# Changing the loops of a nanobody against an Acetobacteraceae toxin

The target is a toxin from Acetobacteraceae, possibly a single domain of it: MKQLVFSPAAKNDLLNIWDYGADNFGEDAADRYHDEIMDIMERVAAGVYQGRDASHIRAGYLKYNLRREVAFYRESDDRIEVIRILGGAMDHARHL

The starting nanobody (VHH), numbered sequentially, is: EVQLVESGGGLVQAGGSLRLSCVASGITSRVRNMAWYRQPPGNERDWVATILGRVISYADSVKGRFTVSRDNAKNTLYLQMNSLEPEDTATYYCWDVKRNIWGQGTLVTVSS

Backbone model:
Amino acid sequence: MKQLVFSPAAKNDLLNIWDYGADNFGEDAADRYHDEIMDIMERVAAGVYQGRDASHIRAGYLKYNLRREVAFYRESDDRIEVIRILGGAMDHARHL
Amino acid sequence: EVQLVESGGGLVQAGGSLRLSCVASGITSRVRNMAWYRQPPGNERDWVATILGRVISYADSVKGRFTVSRDNAKNTLYLQMNSLEPEDTATYYCWDVKRNIWGQGTLVTVSS
Repeated sequence: MKQLVFSPAAKNDLLNIWDYGADNFGEDAADRYHDEIMDIMERVAAGVYQGRDASHIRAGYLKYNLRREVAFYRESDDRIEVIRILGGAMDHARHL
Repeated sequence: EVQLVESGGGLVQAGGSLRLSCVASGITSRVRNMAWYRQPPGNERDWVATILGRVISYADSVKGRFTVSRDNAKNTLYLQMNSLEPEDTATYYCWDVKRNIWGQGTLVTVSS
């Protein structure tokens, strides 16, 4: 299993996702979605889930579609580094 | 209403350890999305660590020495502080990220 790490920007993205969920759907829903995102990314790090190539947006990047966001990450031999977690409707090239 | 109460502060020699506790109480008492801050005497409040669900971040100055953990059943957030230095002397506060609620603080004094 590769090490799962989050960049400072991705950690802030997680906070903003949680805040949005808490404000609109309640804290229980926000907490459940946070855990869902973490479970998904852990499965990516374990090799159970495979992301898609995102090199057309940023060279060397992979992406995985979440329920409402897209996780952009890089993969090396020993780690999965989540760089950003962006809303699905965003212009991802501008925010990476 | 949510209230946060820190405890576990005290006087310790350099190189020593302390474990701080932050107990959350109230209608929606949760410790999932919390932070630790500290205020050295006569100085501004400094960020120490944040826990957001299962993601934990530390300030560079404490990384490797301090560890955040949580016991959801007890609504308690912990800060384990190892290898303490005199510069760690401060009043330590826990902070509820969403509600912008601070505890009263617990004083940690690290002697040379």

All structures and binding outcomes here are computed predictions, not lab measurements.

## Round 1: N33Q, G53F and R54D

From what the model says, making N33Q, G53F and R54D together in the nanobody likely diminishes binding. Beforehand, N33 in CDR1 rests on target W18, and G53 in CDR2 just grazes target H34. Its neighbor R54 forms salt bridges with target D35, D39 and E42.

The variant cannot be placed reliably on the target, so its contacts are unknown. An aspartate facing three acids is an obvious suspect, but any of the three changes could contribute. The starting sequence remains the working design.

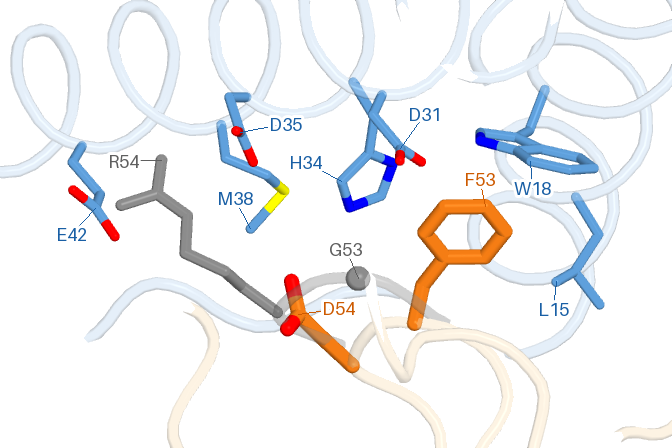
R54D and G53F, with old side chains in gray, new ones in orange, and target residues including H34, D35 and E42 in blue. The close-ups each come from a single predicted structure, whose polar contacts are dashed; only those that persist from model to model count as bonds in the text.

## Round 2: R30Y

When R30Y is introduced into the working design, predicted binding declines. R30, in CDR1, pairs with D28 and D31 on a target helix. Tyrosine can donate a hydrogen bond but has no positive charge, so losing those salt bridges is the probable cost. The variant's pose is uncertain, and R30 stays.

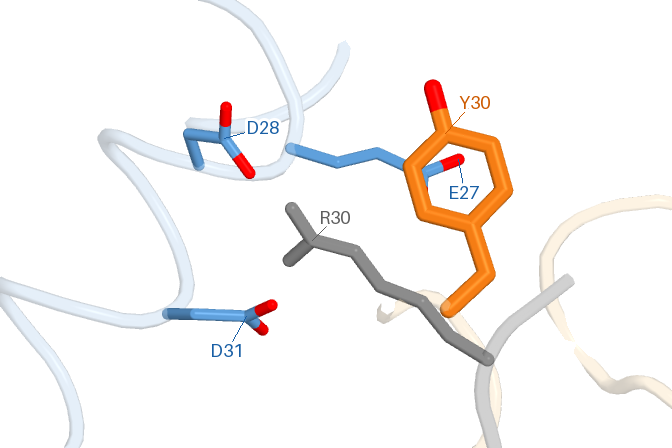
R30Y laid onto the earlier pose, beside target E27, D28 and D31.

## Round 3: R99L

As for R99L, it weakens predicted affinity. R99, in CDR3, makes a salt bridge with target E27, and leucine has nothing polar to offer a carboxylate. That explanation is an inference, since no dependable pose emerges. The change is dropped.

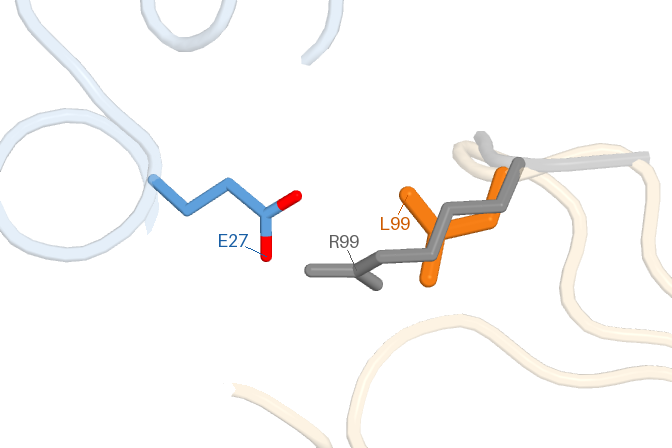
R99L laid onto the earlier pose, beside target E27.

## Round 4: R54Y

The model suggests that R54Y reduces binding. Besides its three salt bridges, R54 lies against target M38 and makes hydrogen bonds involving backbone atoms with target H34 and D35.

Tyrosine could in principle cover the methionine, but it cannot balance the surrounding negative charge, which may be why the variant finds no convincing placement. R54 is kept.

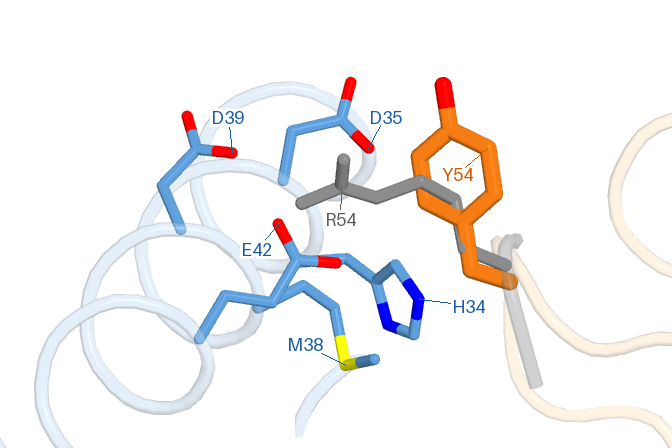
R54Y overlaid on the earlier pose, with target H34, D35, M38, D39 and E42.

## Round 5: R99Y

With R99Y in the working design, modelled binding declines. Unlike leucine, tyrosine could hydrogen-bond to target E27, yet the pose is again unresolved. A neutral hydroxyl seems a poor substitute for the arginine's salt bridge, and the change is discarded.

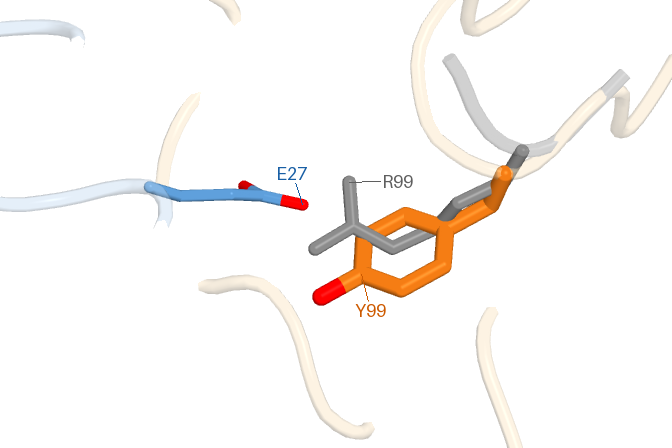
R99Y overlaid on the earlier pose, with target E27.

## Round 6: R54E

R54E, for its part, lowers the expected affinity. It puts a negative charge where arginine engages target D35, D39 and E42. These acids lie roughly a turn apart along one helix face, so a glutamate would probably be repelled whichever way it points. There is no reliable pose to confirm this, and R54 remains.

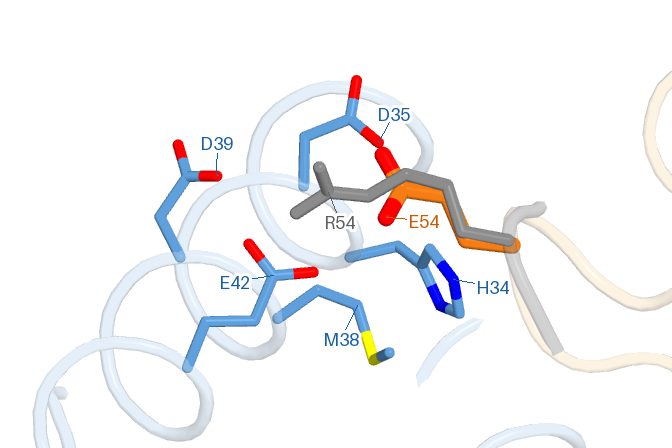
R54E superimposed on the earlier pose, near target D35, M38, D39 and E42.

## Round 7: L52N

Going by the model, L52N likely diminishes binding. L52, in CDR2, nestles against target L14 and L15 and has a backbone hydrogen bond to target H34.

Asparagine keeps the backbone groups, but its amide is costly to bury against leucines. With the new contacts undetermined, lost hydrophobic packing is the simplest reading. The leucine stays.

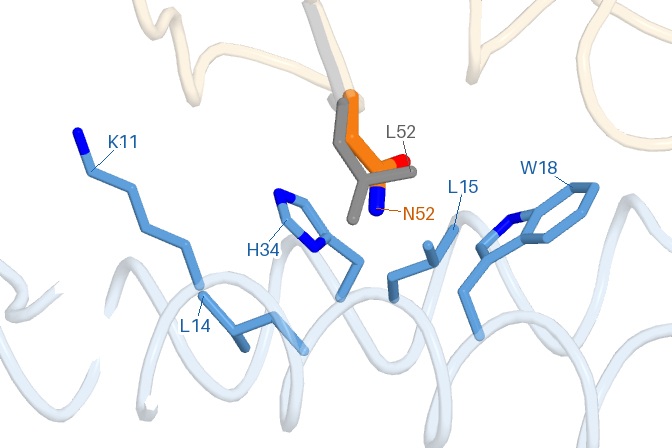
L52N superimposed on the earlier pose, near target L14, L15, W18 and H34.

## Round 8: R99Q

When R99Q goes into the working design, computed binding falls. Glutamine is fairly long and polar, but it cannot form the salt bridge to target E27, and its variant has no trustworthy pose. Aliphatic, aromatic and polar replacements have now all fared worse, which points to the charge mattering in this design. R99 is retained.

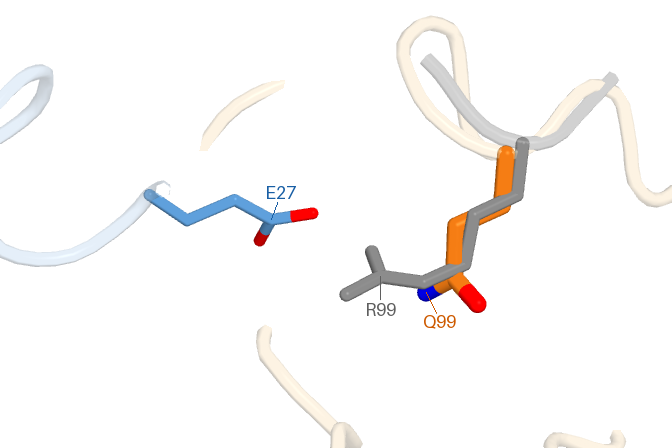
R99Q laid onto the earlier pose, next to target E27.

## Round 9: R30E, I56P and R99V

Taken together, R30E, I56P and R99V weaken predicted affinity. R30E reverses the charge facing target D28 and D31, while R99V removes the partner of target E27. I56, in CDR2, only brushes target K11, though proline could distort the local backbone.

The model cannot settle on a pose, and the three effects cannot be separated. None of the changes is carried forward.

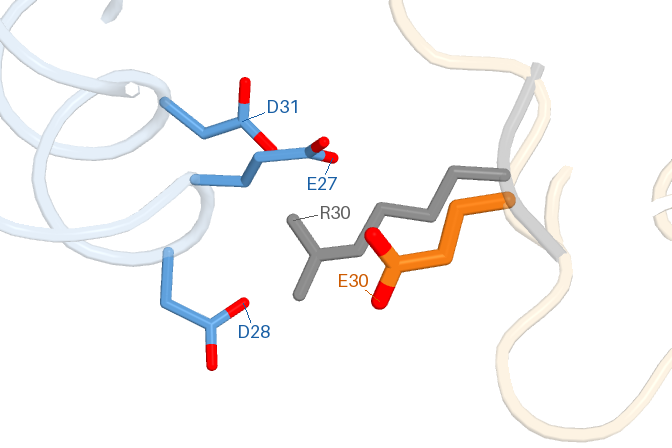
R30E laid onto the earlier pose, next to target E27, D28 and D31.

## Round 10: N33Y

From what the model says, N33Y likely enhances binding. N33 simply rests on target W18. Y33 keeps that packing and adds hydrogen bonds to target W18 and D31. Tyrosine plausibly suits the spot because it offers a broad ring to the tryptophan and a hydroxyl with longer reach.

Elsewhere in the nanobody, R30 gains a salt bridge to target E27, K98 gains a hydrogen bond to the backbone of target L15, and R54 loses its bridge to target D35. N33Y joins the working design.

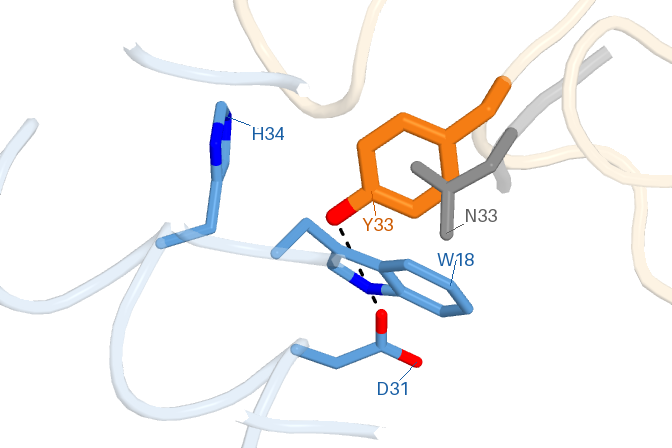
N33Y with target W18, D31 and H34.

## Round 11: R54W

When R54W is introduced into the new working design, predicted binding declines sharply. R54 still bridges to target D39 and E42, touches M38, and hydrogen-bonds with H34 and D35. Tryptophan is bulky and neutral, and the variant cannot be confidently placed. As with tyrosine, aromatic surface apparently cannot replace a flexible cation here. R54 stays.

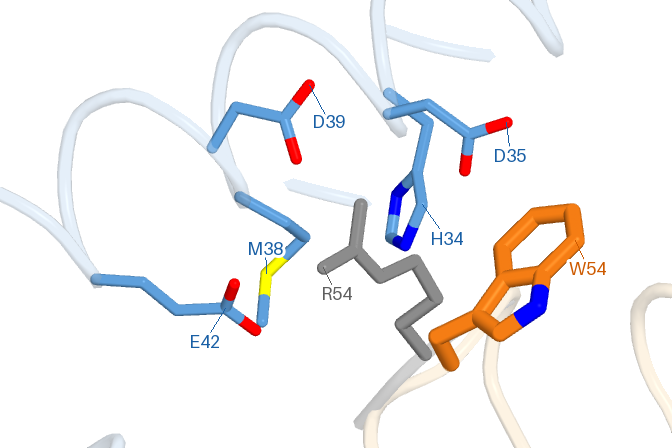
R54W overlaid on the earlier pose, with target H34, D35, M38, D39 and E42.

## Round 12: R32P, Y33N and R54S

The combination of R32P, Y33N and R54S greatly weakens expected affinity. R32, in CDR1, leans on target D31 and pairs with both D31 and D35. Proline removes that charge and constrains the loop. Y33N undoes round 10, and serine at 54 is short and uncharged.

Each is a plausible liability, but no clear pose results and the blame cannot be divided. The working design is unchanged.

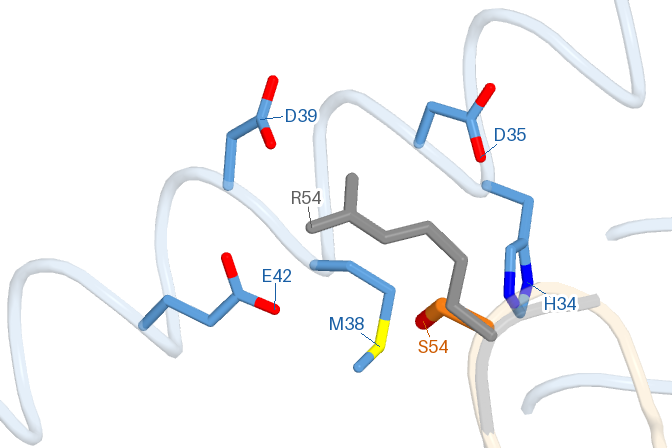
R54S overlaid on the earlier pose, near target D35, M38, D39 and E42.

## Round 13: G53L

According to the model, G53L likely strengthens binding. Glycine hardly reaches target H34, whereas leucine packs against both H34 and D31, presumably filling space that was empty.

CDR1 adjusts too. R32 picks up packing with target W18 and E27, and trades its salt bridge to D35 for one to E27. R30 loses its bridge to target E27, and Y33 its hydrogen bond to target W18. G53L is carried forward alongside N33Y.

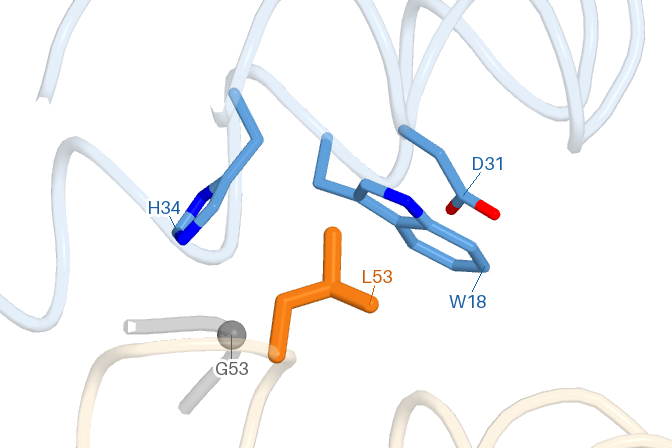
G53L with target W18, D31 and H34.

## Round 14: Y33E, L53I and K98Q

Once Y33E, L53I and K98Q are introduced, modelled binding drops steeply. In the working design, Y33 sits against target L15 and W18, and L53 against target D31 and H34. K98, in CDR3, lies on target W18 and pairs with D19 and D23.

Glutamate brings charge to a hydrophobic patch, isoleucine branches closer to the backbone, and glutamine gives up the salt bridges. Any of these could hurt, and the pose is too uncertain to say which. All three are dropped.

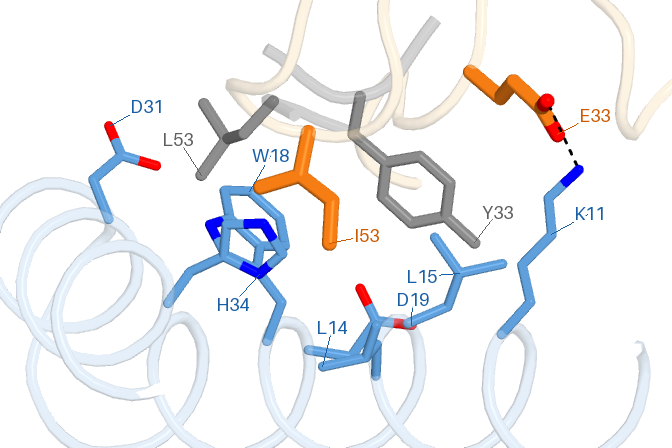
L53I and Y33E among target residues including L15, W18, D31 and H34.

## Round 15: R32L, V55I and K98R

As a set, R32L, V55I and K98R improve predicted affinity. The pose shifts. R32 had touched target W18 and bridged to E27, D28 and D31, while L32 settles on target L15 and W18. In CDR2, V55's contacts with target K11, H34 and M38 give way to I55's with F6 and M38. R98 keeps the bridge to target D19, loses the one to D23, and packs against L15 instead of W18.

Meanwhile, R30 gains packing with target W18 and E27, plus a backbone hydrogen bond to E27. Y33 leaves target L15 and W18, and L52 also leaves W18.

One reading is that L32 covers the hydrophobic patch while R30 handles the nearby acids, but no single change can be credited. All three enter the working design.

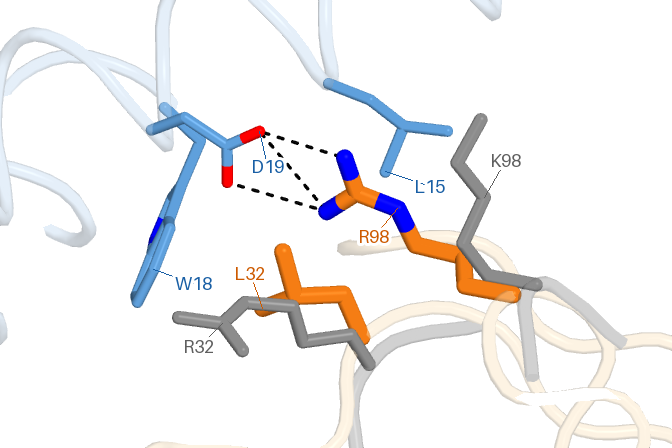
R32L and K98R with target L15, W18 and D19, the old binder laid onto the new pose.

## Round 16: R30P

From what the model says, R30P likely diminishes binding a great deal. By now R30 lies along target W18, E27 and D31, hydrogen-bonds with E27, and forms salt bridges with E27, D28 and D31. Proline keeps only the W18 contact, and the nanobody's R54 also loses its backbone hydrogen bond to target H34.

Proline lacks arginine's charge, reach and backbone NH, which probably explains the size of the loss. R30 is kept.

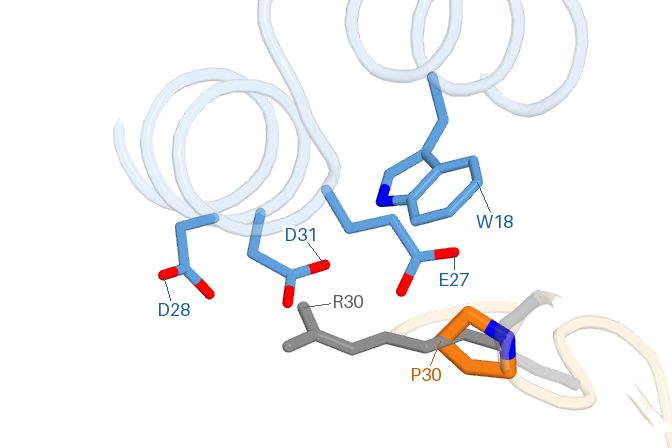
R30P with target W18, E27, D28 and D31.

## The final design and what the target favors

The best design overall comes from round 15 and carries R32L, N33Y, G53L, V55I and K98R: EVQLVESGGGLVQAGGSLRLSCVASGITSRVLYMAWYRQPPGNERDWVATILLRIISYADSVKGRFTVSRDNAKNTLYLQMNSLEPEDTATYYCWDVRRNIWGQGTLVTVSS

It is predicted to bind far better than the starting nanobody, with moderate confidence in the modelled interface.

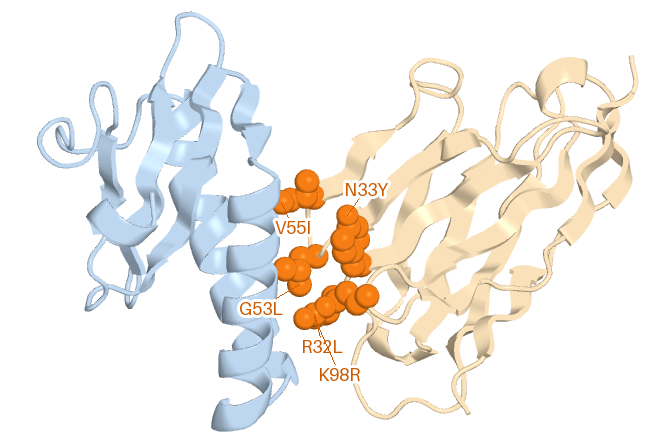
The final complex, with the target in pale blue, the binder in pale orange, and side chains that differ from the start as orange spheres.

The predictions favor long, positive side chains facing the target's acids. The nanobody's R30 serves target E27, D28 and D31, and its R54 serves target D35, D39 and E42. Every variant that replaces either arginine fares worse. At position 98, both lysine and arginine pair with target D19.

They also favor aliphatic side chains on the target's hydrophobic surface. L32 covers target L15 and W18, and L52 meets target K11 and L15. L53 fits against target L14, L15, W18 and H34, while I55 reaches target F6 and M38. Single changes support the leucines at 52 and 53, whereas L32, I55 and R98 are supported only as a group.

Y33 helps when introduced, and R99 outperforms its replacements early on. Neither is among the final contacts, so their value in the shifted pose is untested.

On these predictions, the things to avoid in the binder are acids or aromatic rings in place of R30 and R54, proline at 30, and a small polar side chain at 52.